The target was an acetyl-CoA sensor PanZ family protein from Halomonas.

Target sequence: MPVTLQHVDQTRWTQDPQARHDLIRIYRDADPACLAPEAAEAFVAEHLRAGNGFACALFNARLLGAVAVTSTADGTWQLSHLCVRAETRGRGVATRLLALVAADARTRAHRRLGVASPTSAEGALYARLGHEVDGDGRVLTGTPEEAP

Starting binder sequence: DEKEEILEEMKEIAKQAKEAISKNINSEDDENLFLLLSILKDDVEGGELTYSVAVNYYKSFKSYRSRKSSSPKILEYIDSLIDLLEDYILKQKQ

Structure prediction before any mutation:
């Protein structure tokens, strides 16, 4: 049973109570300095209300991790707020999620992948995956290679 | 009440199984089993083990058990979890 990619947009948020619950649950585990646990639901709802989405790690019918996705006019998926449920950390979920997003952006969606305003922990992970950080704090990706 | 006893036992066995498998993870199946045990424990602790969620865990552990890729001790834990999930599922029916 693998970790797979599931996109969550406003429609799925409205129609899938389990996905909604799981997505909020994920962000309650975010670094409090970046996102207070009590702000998790509002953050997700506002991001979706703005027409954006989340790329999520699906395992055993549950979402274990997520990254916020904003599509920009130049056809780039900008990633922010990478987060994994605390109980599952240290098992490669974030790395597997980013690999799936990168593959999906390249092969299915034909999108470039960027990182908007990464935390230092996110930046380190993106750098290990071969992403670059430009002078704006945005990670610009050409053709990222999967870590083995 | 009987459901609560089952849930407490699931949590303890999941904890013990996680500890046992973490010592010798050798395959993707081992990693996925560790992850499965982690979310089961988390769901039990959070009061989120609904009927459909429990059925999904039951099917997942049965599938893993059929592959026999783990040590006898870990398989014993998995068999215990399967039995507890089956009992829990039956008690959830009206």
């Amino acid at each position: 049973m693998p970790v797979t990619l599931q996109h969550v947009d406003q429609t799925r948020w409205t129609q899938d109570p389990q996905a909604r619950h799981d997505l909020i649950r994920i962000y309650r585990d975010a670094d409090p300095a970046c996102l207070a646990p009590e702000a998790a639901e509002a953050f997700v709802a506002e991001h979706l209300r703005a027409g954006n989405g989340f790329a999520c790690a699906l395992f055993n019918a549950r979402l274990l991790g997520a990254v916020a996705v904003t599509s920009t006019a130049d056809g780039t998926w900008q990633l922010s707020h990478l987060c994994v449920r605390a109980e599952t950390r240290g098992r490669g979920v974030a790395t597997r999620l980013l690999a799936l997003v990168a593959a999906d952006a390249r092969t299915r969606a034909h999108r470039r992948l960027g990182v908007a305003s990464p935390t230092s922990a996110e930046g380190a992970l993106y750098a290990r995956l071969g992403h670059e950080v430009d002078g704006d704090g945005r990670v610009l990706t050409g053709t990222p290679e999967e870590a083995p | 009440d009987e459901k609560e006893e089952i849930l407490e036992e699931m949590k303890e066995i999941a904890k013990q199984a996680k500890e046992a498998i973490s010592k010798n993870i050798n395959s993707e199946d081992d990693e996925n089993l560790f992850l499965l045990l982690s979310i089961l424990k988390d769901d039990v602790e959070g009061g989120e083990l609904t009927y459909s969620v429990a059925v999904n865990y039951y099917k997942s552990f049965k599938s893993y058990r059929s592959r026999k890729s783990s040590s006898p001790k870990i398989l014993e834990y998995i068999d215990s979890l399967i039995d507890l999930l089956e009992d829990y599922i039956l008690k959830q029916k009206q």

All structures were modelled, and every gain, loss or retention of binding was assessed by computation rather than measured.

## Position 18

The first variant changed K to R at position 18, in the binder's first helix, where the lysine formed a salt bridge with target E87. The substitution was predicted to be neutral, and the starting design remained the reference, the best design so far. R18 kept the salt bridge and added a hydrogen bond to the E87 backbone, suggesting that either long, positive side chain could serve.

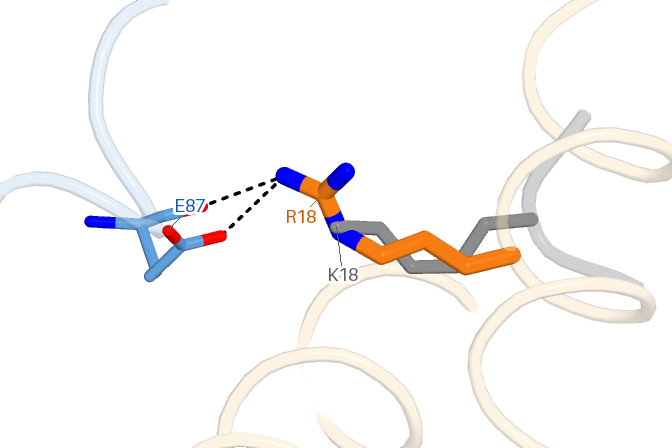
K to R at position 18 beside target E87, with the old side chain in gray, the new one in orange and target residues in blue. Here and below, any dashes link polar atoms that lie close in one sampled model; the description keeps to bonds found in a majority of the models.

## Position 31

In the binder's second helix, E to V at position 31 replaced a salt bridge partner of target R91. This variant ranked far better and became the reference. V31 only grazed R91, but binder S22 gained a hydrogen bond to that arginine, K18 gained one to the target's E87 backbone, and F34 reached target T88. Binder I39 lost target L64, and D43 its salt bridge with target R85. The helix may have settled more favorably, although these exchanges did not clearly explain so large a gain.

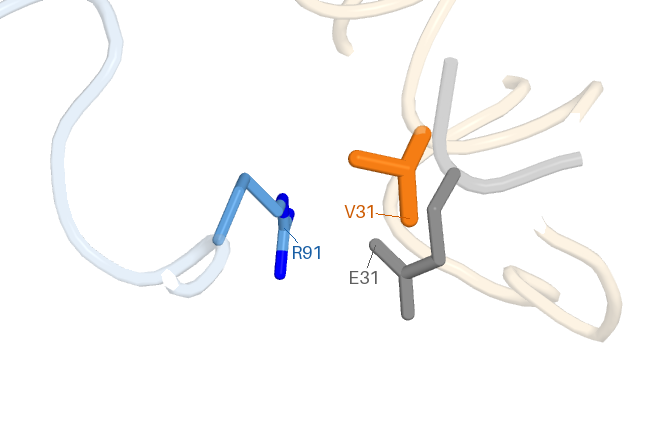
E to V at position 31, with target R91.

## Positions 25 and 34

I to M at position 25, in a binder loop, was combined with F to H at position 34, in the second helix. Both original residues rested against target R91, and F34 also against T88. The pair was predicted to be strongly deleterious and was discarded. M25 and H34 still met R91, the histidine adding a hydrogen bond, but its contact with T88 was gone. A smaller, more polar ring may have covered this surface poorly, though the methionine could also have contributed.

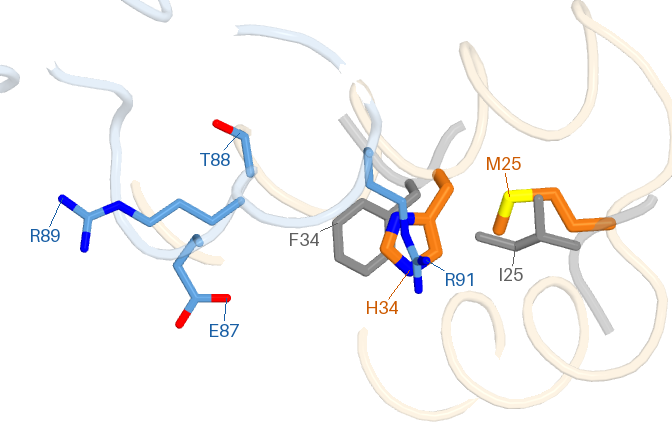
I to M at position 25 and F to H at position 34, with target E87, T88, R89 and R91.

## Position 39

Binder I39, in the second helix, lay against target F59 and R62. Changing I to V at position 39 gave a poorer predicted binder, so isoleucine was retained. Valine, one carbon shorter, still met R62 but no longer reached F59, suggesting that the site needed a longer nonpolar side chain.

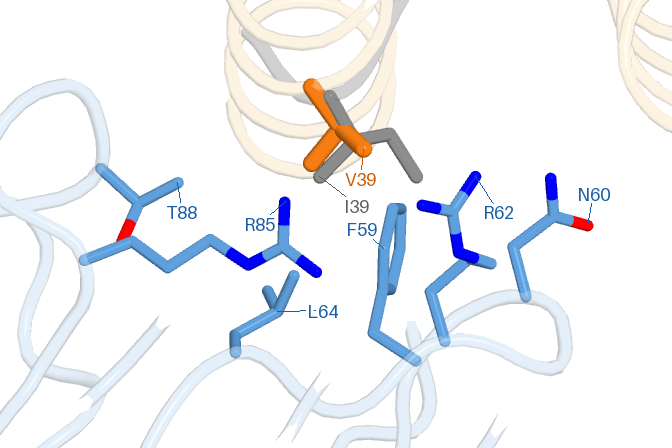
I to V at position 39, with target F59, N60, R62, L64, R85 and T88.

## Position 42

D to W at position 42, one helical turn further on, removed an aspartate that formed salt bridges with target R25 and R85 while sitting near the like charge of E87. The variant underperformed in silico and was set aside. Tryptophan contacted target L64, R85, E87 and T88 and hydrogen-bonded to E87, while binder K18 and S38 lost their bonds to the E87 backbone. The added surface apparently could not compensate for losing the charge pairing.

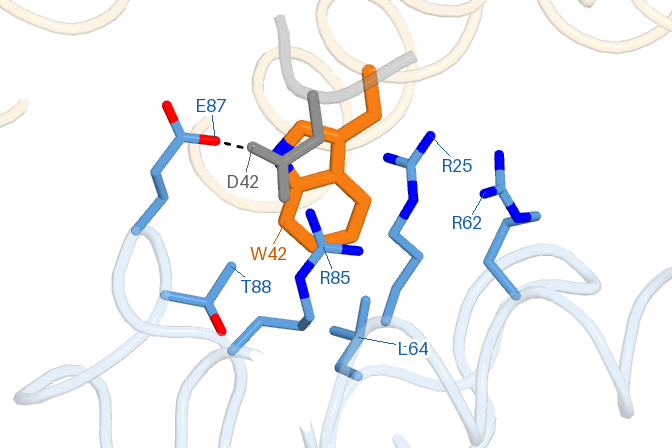
D to W at position 42, with target R25, R62, L64, R85, E87 and T88.

## Positions 35 and 43

The next variant paired L to A at position 35 with D to E at position 43, both in the second helix. L35 had nestled among target F59, L64, T88 and V93, and D43 had formed a salt bridge with target R62. It ranked far worse and was dropped. The complex could not be modelled reliably, leaving the new contacts unknown. Emptying a largely hydrophobic site was a plausible cause, but the longer acid could not be excluded.

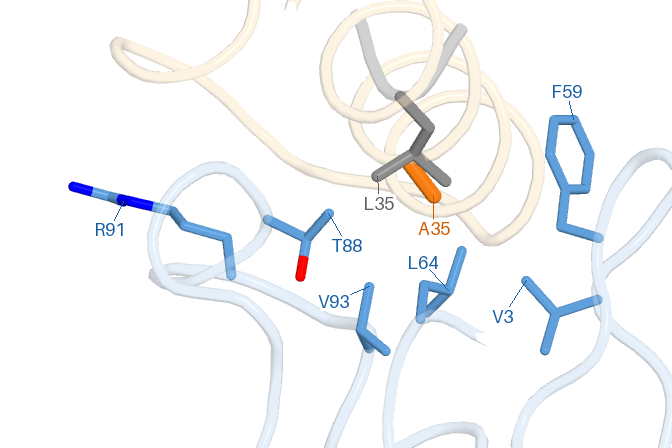
L to A at position 35, with target V3, F59, L64, T88, R91 and V93.

## Positions 36 and 42

L to I at position 36 accompanied D to K at position 42. The leucine had touched target F59 and N60, and the aspartate had paired with target R25 and R85. This combination underperformed badly in silico, leaving the reference unchanged. I36 kept only F59, K42 lay against target E87 without a salt bridge, and binder K18 lost its hold on E87. Placing a positive charge beside the arginines was probably unfavorable, although its effect was not isolated.

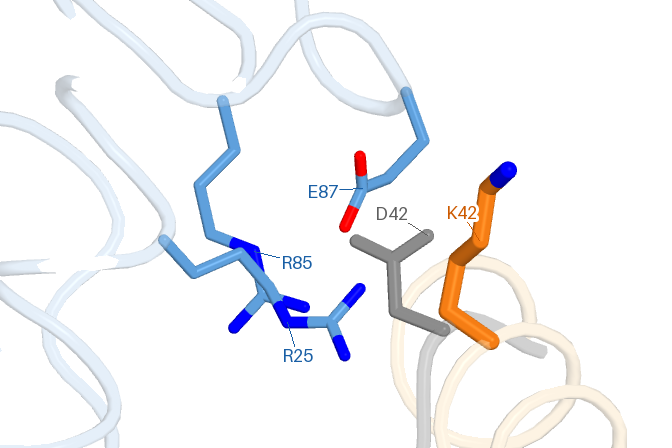
D to K at position 42, with target R25, R85 and E87.

## Position 42, phenylalanine

D to F at position 42 exchanged the acidic partner of target R25 and R85 for a nonpolar ring. The result was a much poorer predicted binder, which was not kept. F42 leaned on target R85, E87 and T88, and binder K18 and S38 again lost their bonds to the E87 backbone. As with tryptophan, a bulky neutral group seemed ill suited to this charged patch.

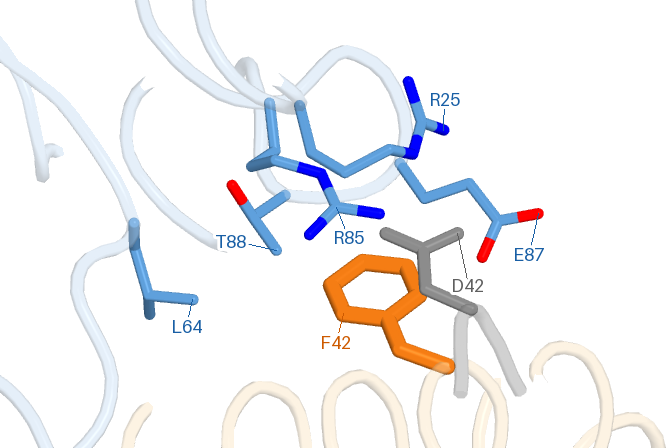
D to F at position 42, with target R25, L64, R85, E87 and T88.

## Positions 18 and 35

K to V at position 18 was tested with L to I at position 35. K18 had engaged the side chain and backbone of target E87, while L35 had contacted target F59, L64, T88 and V93. The variant ranked far worse and was rejected. V18 made no lasting contact with the target, and I35 retained only F59 and T88. Either the missing charge or the poorer fit of a side chain branched near the backbone could have been responsible.

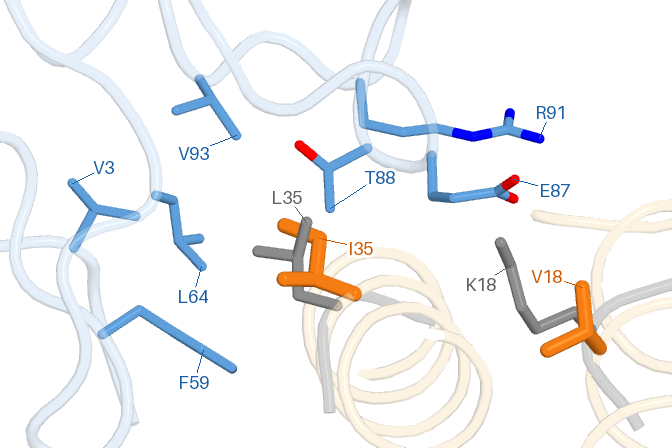
K to V at position 18 and L to I at position 35, with target V3, F59, L64, E87, T88, R91 and V93.

## Positions 31 and 35

V to F at position 31 and L to N at position 35 altered neighboring turns of the second helix. V31 had only brushed target R91, whereas L35 had occupied the site formed by target F59, L64, T88 and V93. Together they were predicted to be deleterious, and neither was adopted. F31 spread across target V3, R91, V93 and R96, while N35 kept only F59 and L64. The cost of burying a polar amide may have outweighed any benefit from the ring.

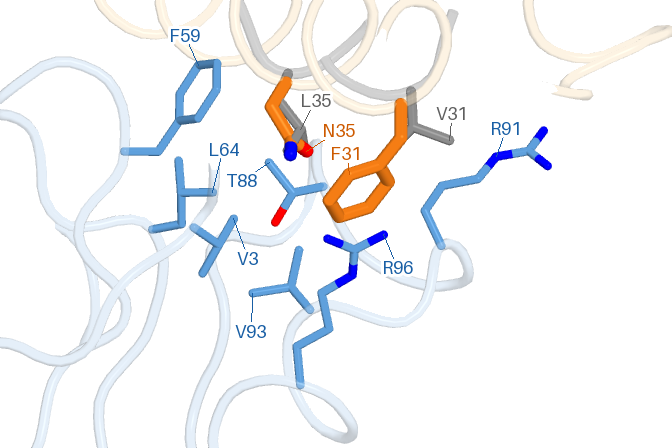
V to F at position 31 and L to N at position 35, with target V3, F59, L64, T88, R91, V93 and R96.

## Positions 39 and 50

I to M at position 39 was combined with T to S at position 50. I39 had touched target F59 and R62, while T50, in a loop, had no persistent target contact. The variant outperformed the reference in silico and replaced it. M39 gave up F59 but lay along target R62, L64 and R85, and S50 remained uninvolved. Methionine's flexible reach was the likelier explanation, consistent with the poorer ranking of valine, but the substitutions were not tested separately.

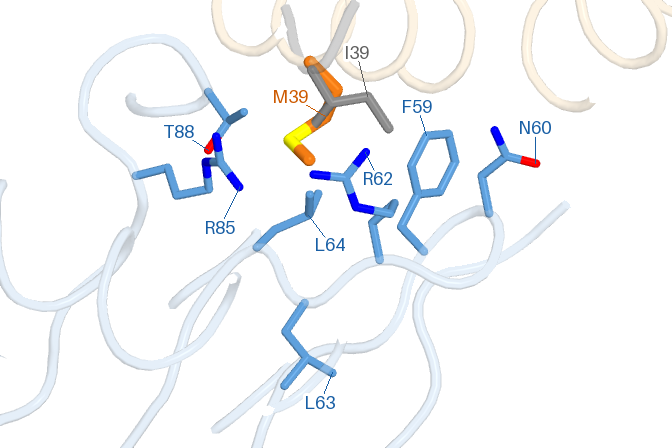
I to M at position 39, with target F59, N60, R62, L63, L64, R85 and T88.

## Position 42, tyrosine

In the new reference, D42 still paired with target R25 and R85 and touched E87. Changing D to Y at position 42 was predicted to be strongly deleterious, so aspartate stayed. Tyrosine contacted the same residues and hydrogen-bonded to target D29, while binder E48 picked up a salt bridge with R25. Neither addition appeared to replace a compact negative charge at this position.

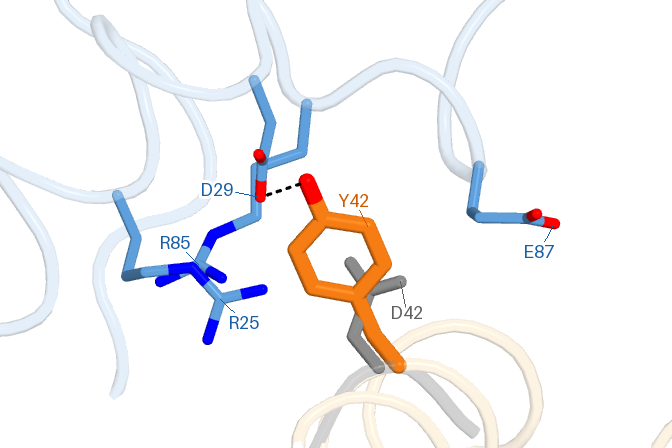
D to Y at position 42, with target R25, D29, R85 and E87.

## Positions 25 and 38

I to W at position 25 was paired with S to N at position 38, in the second helix. I25 had rested on target R91, and S38 had hydrogen-bonded to the target's E87 backbone while touching E87 and T88. The variant was a far poorer predicted binder and was abandoned. No dependable binding arrangement emerged. Both replacements were larger, so crowding was possible at either site.

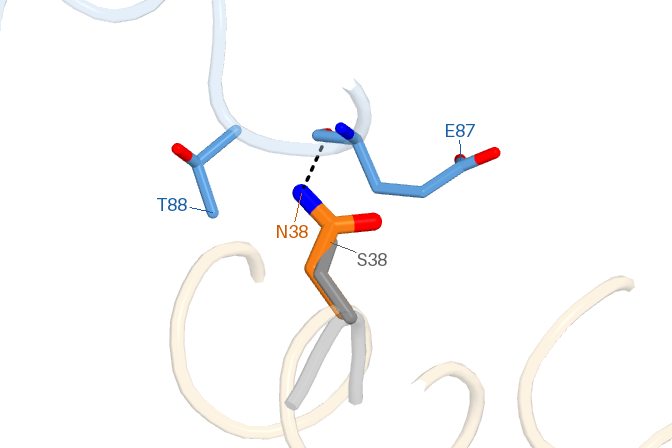
S to N at position 38, with target E87 and T88.

## Position 28

E to V at position 28, early in the second helix, replaced a residue in only marginal contact with target P2. It ranked about level with the reference and was not carried forward. V28 had no consistent target partner, suggesting that this peripheral position contributed little.

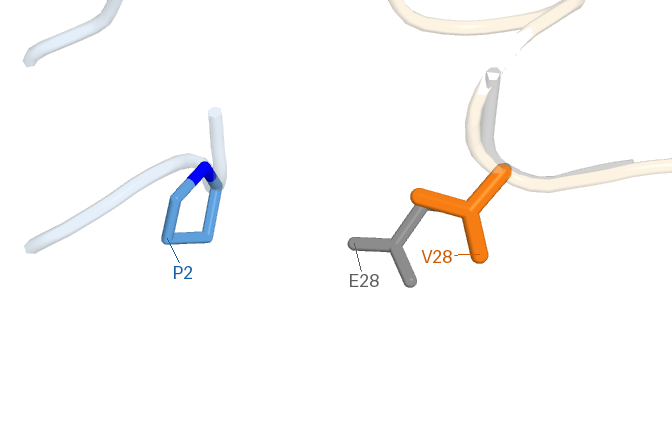
E to V at position 28, with target P2.

## Position 38

S to Q at position 38 lengthened the side chain that sat against target E87 and T88 and bonded to the E87 backbone. The variant ranked far worse, and serine was retained. Q38 still touched E87 but lost the hydrogen bond and T88, while binder K18 lost its salt bridge and backbone bond to E87. The longer amide probably pushed this target helix away, in keeping with the earlier variant containing asparagine.

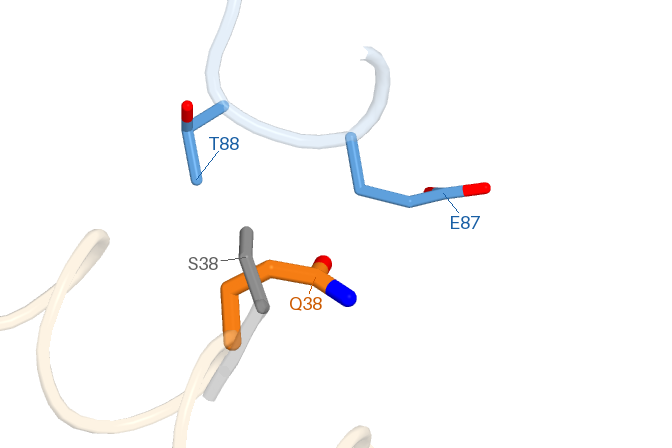
S to Q at position 38, with target E87 and T88.

## Position 57

Y to D at position 57, in the binder's third helix, replaced a ring that only skimmed target N60 and R62. The substitution was predicted to be beneficial, and the variant became the reference. D57 hydrogen-bonded to N60, although binder S22 lost its bond to target R91. A short hydrogen-bond acceptor apparently suited this polar loop better than a loosely engaged aromatic ring.

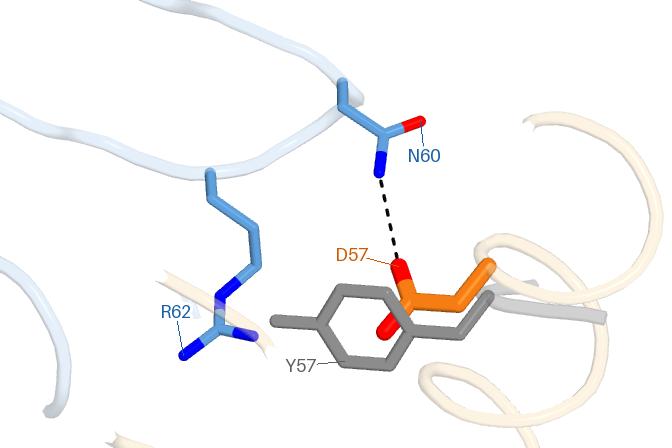
Y to D at position 57, with target N60 and R62.

## The resulting design

The best design carried E to V at position 31, I to M at position 39, T to S at position 50 and Y to D at position 57. It ranked far better than the start, and its interface was modelled with confidence.

Final binder sequence: DEKEEILEEMKEIAKQAKEAISKNINSEDDVNLFLLLSMLKDDVEGGELSYSVAVNDYKSFKSYRSRKSSSPKILEYIDSLIDLLEDYILKQKQ

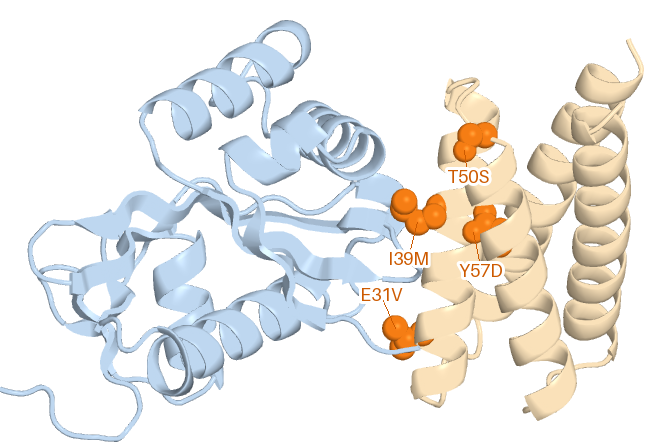
The final complex, with the target in pale blue, the binder in pale orange and side chains differing from the start as orange spheres.

The predictions favored an interface carried by the binder's second helix, with a nonpolar center. There, L35 fitted against target F59, L64 and T88, and a long, flexible M39 reached target R62, L64 and R85. Binder F34 and I25 covered target R91, L36 met target F59 and N60, and valine was preferred to glutamate at position 31.

Around this center, the models favored matched charges and short polar groups: aspartate at position 42 for target R25 and R85, lysine or arginine at position 18 for target E87, serine at position 38 for the E87 backbone, and aspartate at position 57 for target N60. Binder K41 and D43 supplied further salt bridges, to target E87 and R62 respectively.

The clearest changes to avoid, on these predictions, were aromatic residues at position 42, a longer side chain at position 38 and a shorter one at position 39. Replacing L35, F34 or I25, or reversing the charge at position 42, also appeared unfavorable, although that evidence came only from paired substitutions.